# Mutating a minibinder against an RsbRD N-terminal domain protein

The target is a bacterial RsbT co-antagonist protein RsbRD N-terminal domain-containing protein.

Target sequence: MVSQRLIDLVERSGEELTNRLVKDLLAREETRHLRELRHNRLYAQVYDVYNMLNSWLNSAMTKGKIVEHYVEMGREKYNEGIPLSEVIMTLMLIKRHLWLFAIEKKVFEPERNVENVLELNNRVVFFFDRIIWCVSVGYEGEQKEDTYRA

Starting minibinder: GRLSSDEAEEAAADLAYDIFSDNPLLYAVALNIAASAKGASPEEREEARRRARRFFYLVLLNEKGYTGSDEYSDEELRDIAEALTDAFMRIALS

Predicted starting complex, target first:
Amino acid sequence: MVSQRLIDLVERSGEELTNRLVKDLLAREETRHLRELRHNRLYAQVYDVYNMLNSWLNSAMTKGKIVEHYVEMGREKYNEGIPLSEVIMTLMLIKRHLWLFAIEKKVFEPERNVENVLELNNRVVFFFDRIIWCVSVGYEGEQKEDTYRA
Amino acid sequence: GRLSSDEAEEAAADLAYDIFSDNPLLYAVALNIAASAKGASPEEREEARRRARRFFYLVLLNEKGYTGSDEYSDEELRDIAEALTDAFMRIALS
Repeated sequence: MVSQRLIDLVERSGEELTNRLVKDLLAREETRHLRELRHNRLYAQVYDVYNMLNSWLNSAMTKGKIVEHYVEMGREKYNEGIPLSEVIMTLMLIKRHLWLFAIEKKVFEPERNVENVLELNNRVVFFFDRIIWCVSVGYEGEQKEDTYRA
Repeated sequence: GRLSSDEAEEAAADLAYDIFSDNPLLYAVALNIAASAKGASPEEREEARRRARRFFYLVLLNEKGYTGSDEYSDEELRDIAEALTDAFMRIALS
């Protein structure tokens, strides 16, 4: 199944995906504040997103745990001084790099039923849309708390 | 209603930009379907065209459901899917 091929690819290639993405992020002006993070922290955060996606696709992760995890990530990014736009751009690039890598590795070429590819795309898009929402909620919540305390 | 050929082509160009500029998977799938017609028998080319039409229609329906847009009816989306299919088949066979 195409979904299992993507899961297997991410599982065996998570380090390669993460290395490619971190290299891209550190080169971009749009995400320049990420250069202020320790490399191992940025690496771990990107790697975690690929692992959480796999858990979601394997039905090993509940919506509640995803919400809790990425709301907290949003709070952390606010406290690290990373602009929300850069956090969102990073998540968008994680998805784009996943698709480009999967295309490069020909994950979709054996699939004859286009409905299966669209279903997989919808599941991946759903995950990223949800975590972008969650990160934004956590970020804005922390920002409001900070303003209120001041 | 239905869209004229010119209206469907204009909508196809706009929606292709919106849908495919940020999703290389959908673009790659569309090109791969269309490319399967290259050097193929007339029957295989027609099958590739049917698959592409269905793919684009499903993508457009999915996008409409996701956004809640009522800009185009389901029948108008069929016209747009046909225009997208024509454009992608031209690219793949050029």

Nothing here was measured in a laboratory: all structures and changes in binding are a model's predictions.

## P to I at position 24

What happens when the binder's second helix takes P to I at position 24?

Result: The variant ranks worse, so the starting design remains the running best. P24 rests against the target's W99 and L100, whereas with isoleucine the model cannot place the binder reliably. Proline's compact, rigid ring may suit the start of this helix better than a branched side chain.

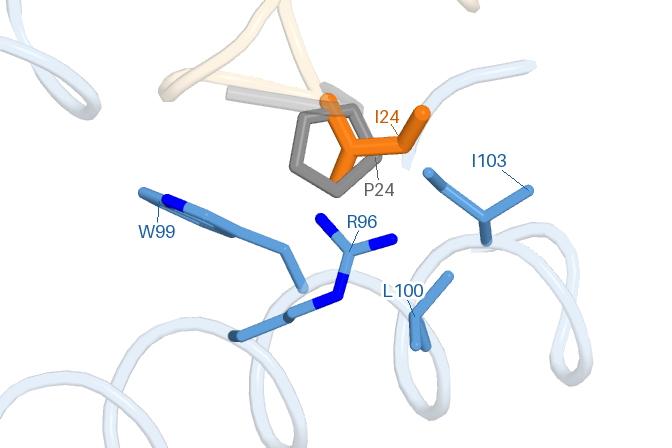
P to I at position 24 beside the target's R96, W99, L100 and I103, with the old side chain gray, the new one orange and target residues blue. In every panel, a dashed line is a polar contact in that particular model; the discussion ignores those that don't recur across predictions.

## A to L at position 52, R to Y at position 54

How does the third helix respond to A to L at position 52 with R to Y at position 54?

Result: Computed binding goes up, and this becomes the running best. The binder's R54 forms a salt bridge with the target's E115. Tyrosine hydrogen-bonds to that glutamate instead, while also lying against it and the target's V114. Position 52 makes no lasting target contact either way. The ring's added packing is a plausible cause, although the mutations are not tested separately.

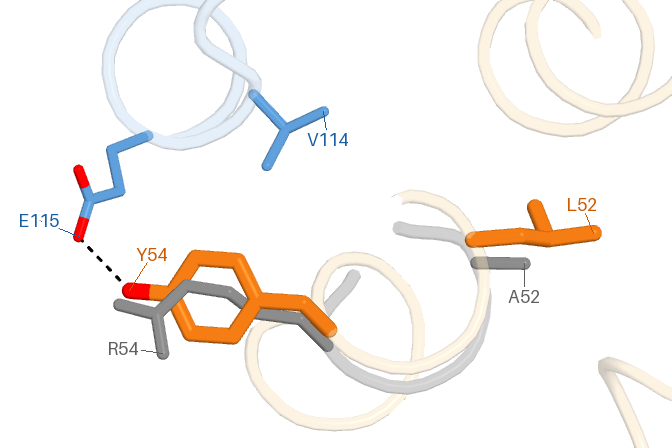
R to Y at position 54 and A to L at position 52, with the target's V114 and E115.

## N to F at position 32, F to L at position 56

What follows from N to F at position 32, in the second helix, and F to L at position 56, in the third?

Result: The binder is more likely to bind, by the model, and both mutations are kept. N32 only grazes the target's E109, while the larger phenylalanine settles against it. Even a charged side chain has carbon atoms that a ring can cover. Position 56 stays off the target, but could contribute through the binder's own fold.

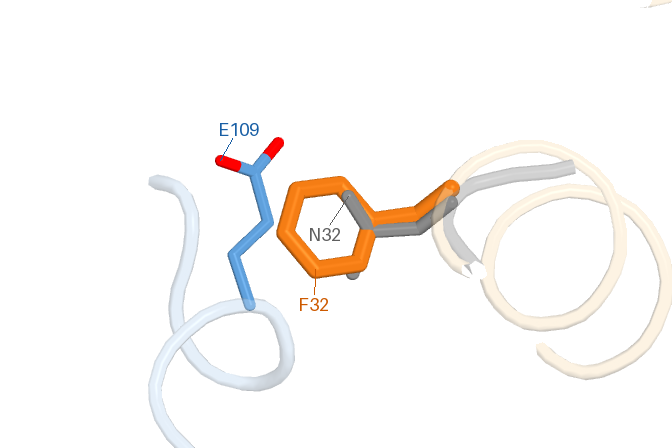
N to F at position 32, with the target's E109.

## N to K at position 23, L to F at position 26

Does anything change with N to K at position 23, in a loop, and L to F at position 26, in the second helix?

Result: Computed binding goes down, and the running best stands. F26 sits more fully against the target's L118 and N121 than leucine does. However, K23 gives up asparagine's hydrogen bond to the target's N121, and the binder's P24 loses touch with the target's W99. The added bulk may not repay those losses, or may help cause them.

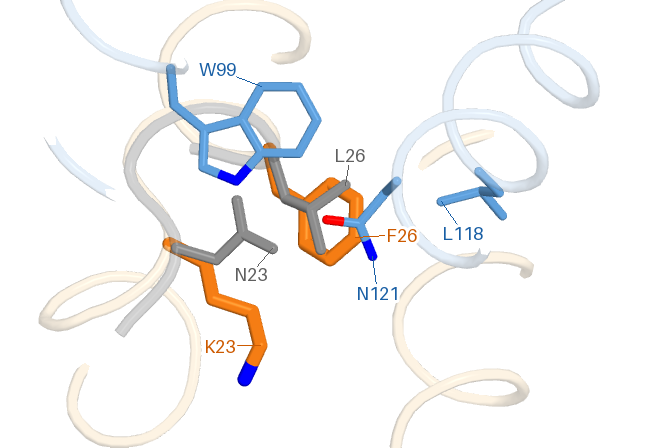
L to F at position 26 and N to K at position 23, with the target's W99, L118 and N121.

## R to N at position 51, F to L at position 55

How does the binder fare with R to N at position 51 and F to L at position 55, both in the third helix?

Result: It ranks far worse, and neither mutation is kept. In the running best, R51 brushes the target's E111, R112 and V114, and F55 leans on V114. The variant has no dependable bound arrangement. Both replacements are smaller, so lost reach is a possible explanation.

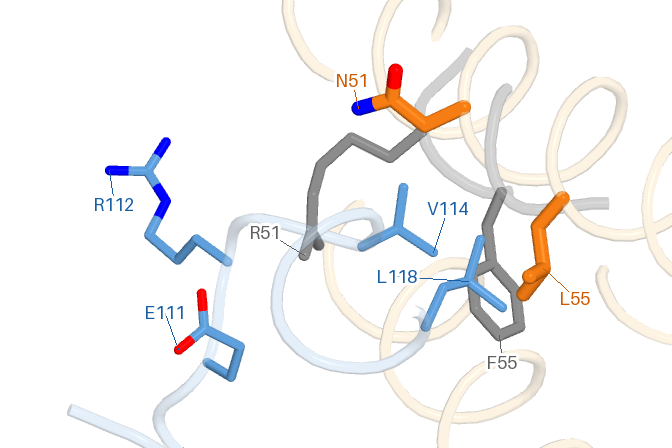
F to L at position 55 and R to N at position 51, with the target's E111, R112, V114 and L118.

## A to S at position 30

What does A to S at position 30 do in the second helix?

Result: Computed binding is essentially unchanged, and the running best keeps alanine. Neither residue engages the target, and the added hydroxyl appears to be tolerated.

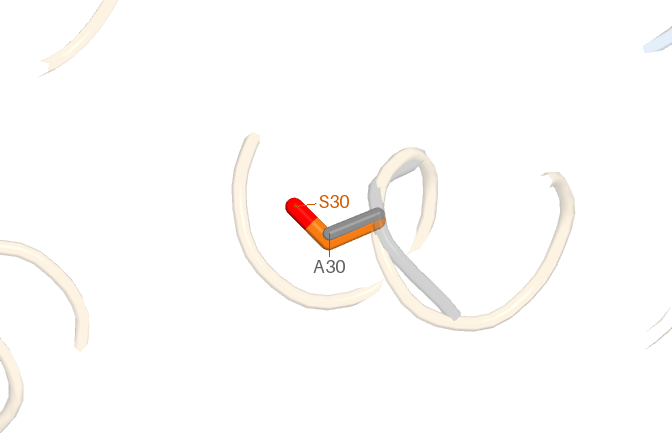
A to S at position 30, with no target residue near enough to draw.

## E to H at position 63

What is the effect of E to H at position 63, in the third helix?

Result: The variant ranks better and takes over as the running best. Neither glutamate nor histidine holds a contact with the target, so the contacts do not explain the gain. Removing a negative charge might act indirectly.

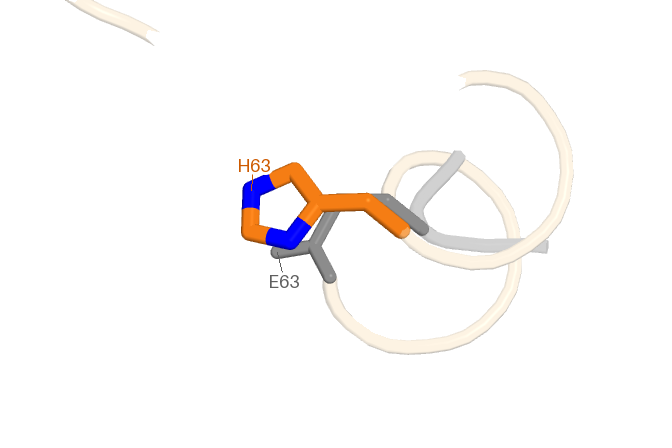
E to H at position 63, with no target residue near enough to draw.

## I to V at position 33

How does the second helix take I to V at position 33?

Result: The model rates this variant less likely to bind, so isoleucine stays. I33 just reaches the target's V114, and valine, one carbon smaller, does not. The binder's L25 picks up a contact with the target's V117, apparently without compensating. Even marginal hydrophobic packing may matter here.

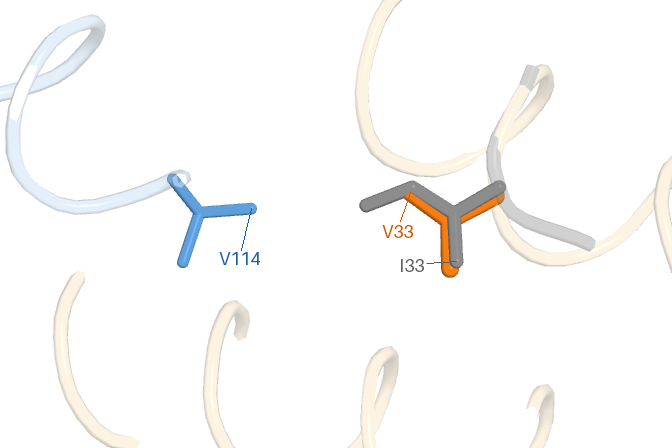
I to V at position 33, with the target's V114.

## E to R at position 9

Does the charge reversal E to R at position 9 matter?

Result: The ranking is about level, and the running best is unchanged. This first-helix position has no lasting target contact with either charge, which probably explains the indifference.

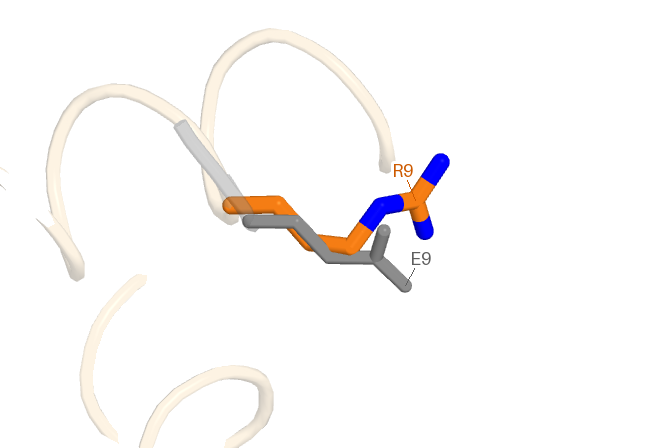
E to R at position 9, with no target residue near enough to draw.

## S to D at position 21, R to D at position 51, F to I at position 55

What comes of combining S to D at position 21, R to D at position 51 and F to I at position 55?

Result: Computed binding goes down sharply, and the variant is dropped. Beforehand, the binder's first-helix S21 skims the target's R96, R51 lies lightly against the target's E111, R112 and V114, and F55 meets V114. Afterwards, the model finds no convincing complex. Positions 51 and 55 have again changed together, so their effects cannot be separated from each other or from that of D21.

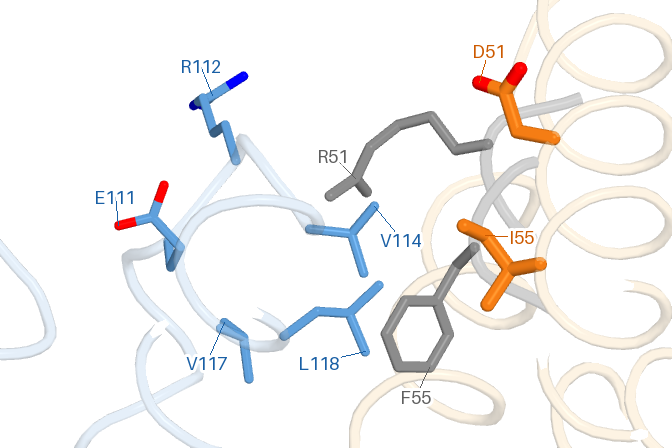
F to I at position 55 and R to D at position 51, with the target's E111, R112, V114, V117 and L118.

## L to R at position 25, R to E at position 50, I to R at position 91

Where does the binder stand after L to R at position 25, R to E at position 50 and I to R at position 91?

Result: Computed binding goes up, and all three mutations enter the running best. L25, in the second helix, contacts the target's W99, F108 and N121. Arginine keeps the aromatic contacts, adds the target's I103 and hydrogen-bonds to N121. Its long carbon chain and polar tip seem suited to this mixed surface. Positions 50 and 91 remain off the target, though their contribution cannot be excluded.

Other contacts shift too. The binder's R51 gains a hydrogen bond to the backbone of the target's E111, and its F55 and N62 reach the target's V117 and L118, respectively. Meanwhile, the binder's N23 loses its bond to N121, and its P24 leaves W99.

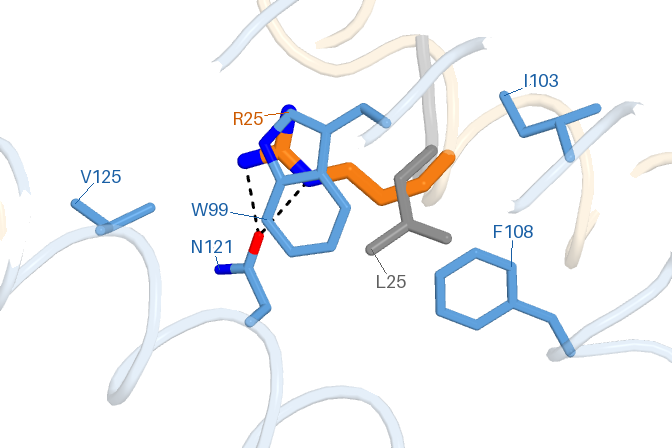
L to R at position 25, with the target's W99, I103, F108, N121 and V125.

## P to I at position 24, F to K at position 32

How does this running best handle P to I at position 24 together with F to K at position 32?

Result: The variant ranks far worse and is discarded. P24 now nestles against the target's L100 and I103, and F32 covers the target's E109. With both replaced, the binder's placement becomes uncertain. Lysine could in principle pair with E109, but no such rescue appears. Since I24 also ranks worse alone in the starting design, K32 need not be the cause.

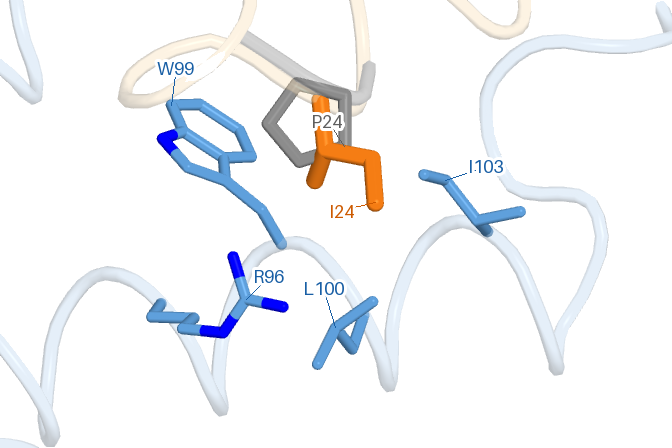
P to I at position 24, with the target's R96, W99, L100 and I103.

## R to E at position 51

What does R to E at position 51 do by itself?

Result: The binder is far less likely to bind, by the model, and arginine is retained. R51 hydrogen-bonds to the backbone of E111 in a target loop, while the glutamate variant yields no trustworthy complex. Glutamate cannot donate that bond and may be repelled by the target's nearby acidic residues. Asparagine and aspartate also appear here in variants that rank far worse, consistent with a need for arginine's length and positive charge.

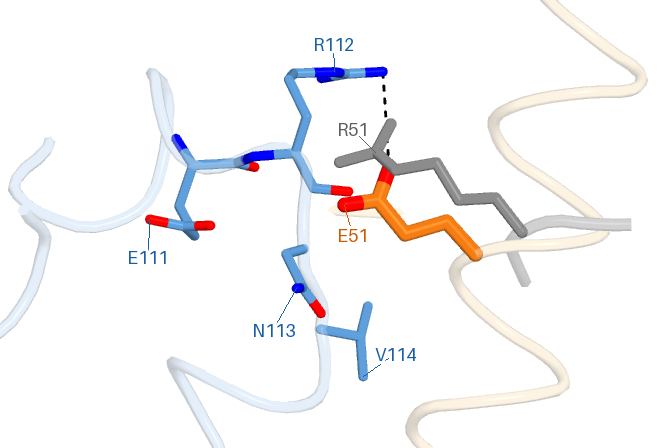
R to E at position 51, with the target's E111, R112, N113 and V114.

## F to I at position 55, Y to L at position 66

What happens when the third helix takes F to I at position 55 and Y to L at position 66?

Result: Computed binding goes down steeply, leaving the running best in place. F55 spans the target's hydrophobic V114, V117 and L118. The binder's Y66 lies against the target's V125 and hydrogen-bonds to its D129. Without these rings, the model settles on no reliable arrangement. The replacements are hydrophobic but smaller, and leucine cannot make the side-chain hydrogen bond; either loss could matter.

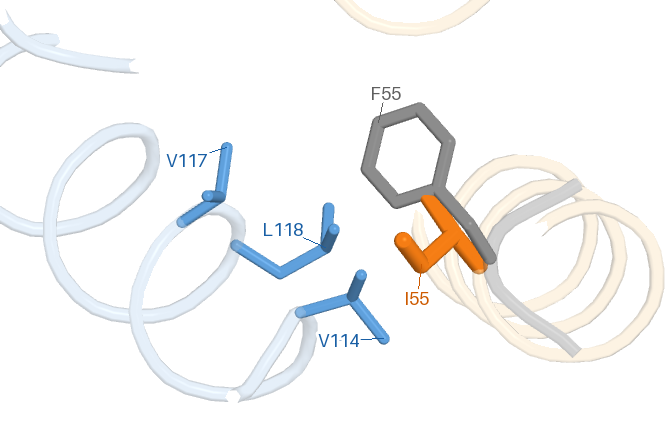
F to I at position 55, laid onto the earlier design's pose, with the target's V114, V117 and L118.

## N to H at position 23, L to I at position 26, F to Y at position 32

How do N to H at position 23, L to I at position 26 and F to Y at position 32 work together?

Result: They rank far worse, and none is carried forward. In the running best, N23 and L26 only graze the target's N121, L26 also skims its V117, and F32 rests on its E109. The variant cannot be positioned with confidence. These contacts do not explain so large a drop from such modest chemical changes.

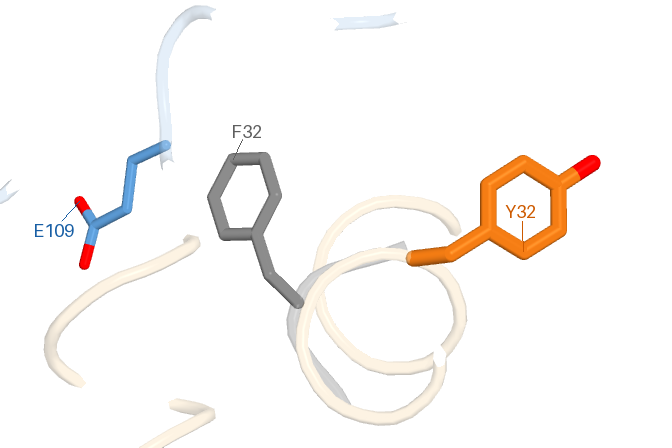
F to Y at position 32, with the target's E109.

## F to L at position 55, L to F at position 58, Y to F at position 66

What is the outcome of F to L at position 55, L to F at position 58 and Y to F at position 66?

Result: By the model, the variant is much less likely to bind, and it is set aside. The binder's F55 covers the target's V114, V117 and L118, its L58 meets E115 and L118, and its Y66 engages V125 and D129. No credible complex emerges after the change. Moving a ring one helical turn along may spoil the fit, but the loss of tyrosine's hydroxyl could also be responsible.

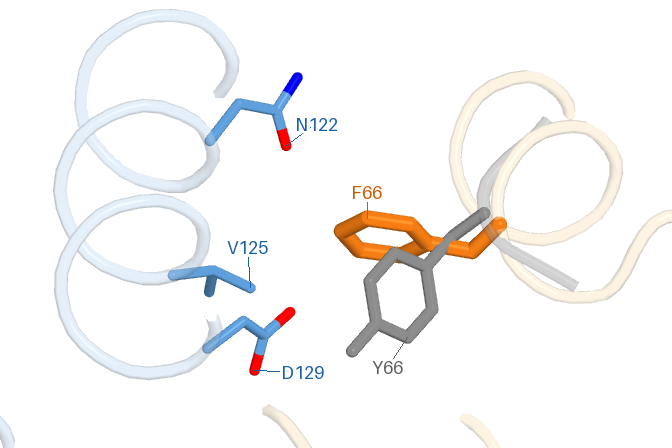
Y to F at position 66, laid onto the earlier design's pose, with the target's N122, V125 and D129.

## Y to F at position 66

What does Y to F at position 66 do alone?

Result: Computed binding goes down by a large margin, so the running best keeps tyrosine. F66 still contacts the target's V125 and adds its N122 and F126, but the hydrogen bond to its D129 is gone. Because only a hydroxyl is removed, that bond appears to be worth more than the extra packing. This fits both earlier variants that replace Y66.

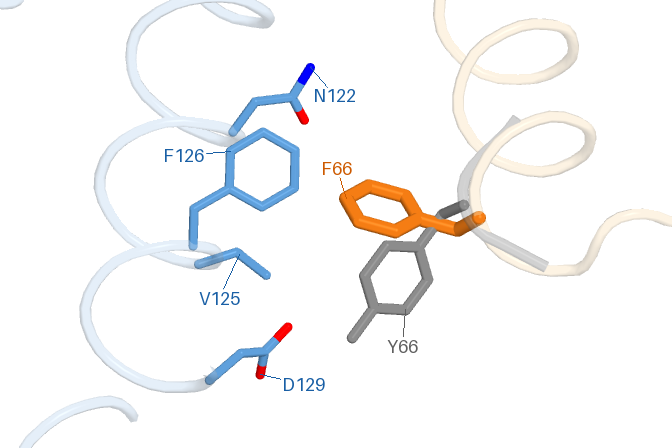
Y to F at position 66, with the target's N122, V125, F126 and D129.

## The final design

The best design overall is the variant that introduces R25, E50 and R91, and it also carries F32, L52, Y54, L56 and H63. It ranks far better than the start, and its predicted interface is confident.

Final sequence: GRLSSDEAEEAAADLAYDIFSDNPRLYAVALFIAASAKGASPEEREEARERLRYFLYLVLLNHKGYTGSDEYSDEELRDIAEALTDAFMRRALS

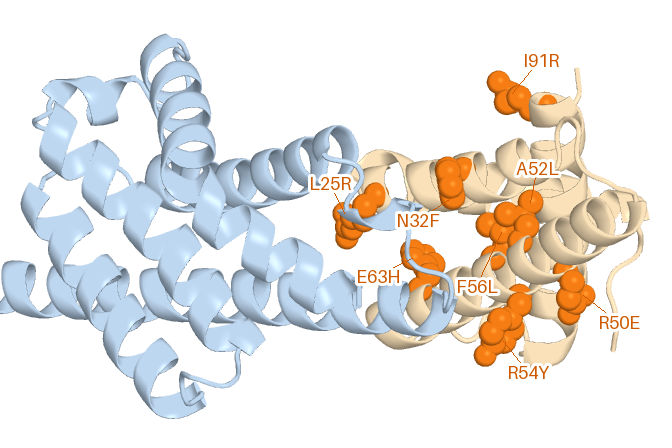
The final complex, with the target pale blue, the binder pale orange and side chains that differ from the start as orange spheres.

## What this target wants from a binder

On the binder's second helix, the predictions favor compact P24 against the target's L100 and I103, with A28 and V29 meeting the target's I103 and F108. Position 25 suits a long side chain with a polar tip, such as arginine, lying along the target's W99, I103 and F108 and bonding to N121. The binder's F32 covers the target's E109.

On the third helix, they favor R51 bonding to the target's E111 backbone and Y54 combining packing with a hydrogen bond to the target's E115. The binder's F55 and L58 supply hydrophobic bulk over the target's V114, V117 and L118. Farther along, the binder's N62 and Y66 hydrogen-bond to the target's N122 and D129, respectively. The binder's H63 is also favored, for no evident interface reason.

The clearest things to avoid, by the model, are glutamate at position 51 and loss of the hydroxyl at position 66, followed by isoleucine at position 24 and valine at position 33. Every variant that shrinks F55 ranks far worse, though always alongside other mutations. The support for R25, F32 and Y54 likewise comes from combined changes.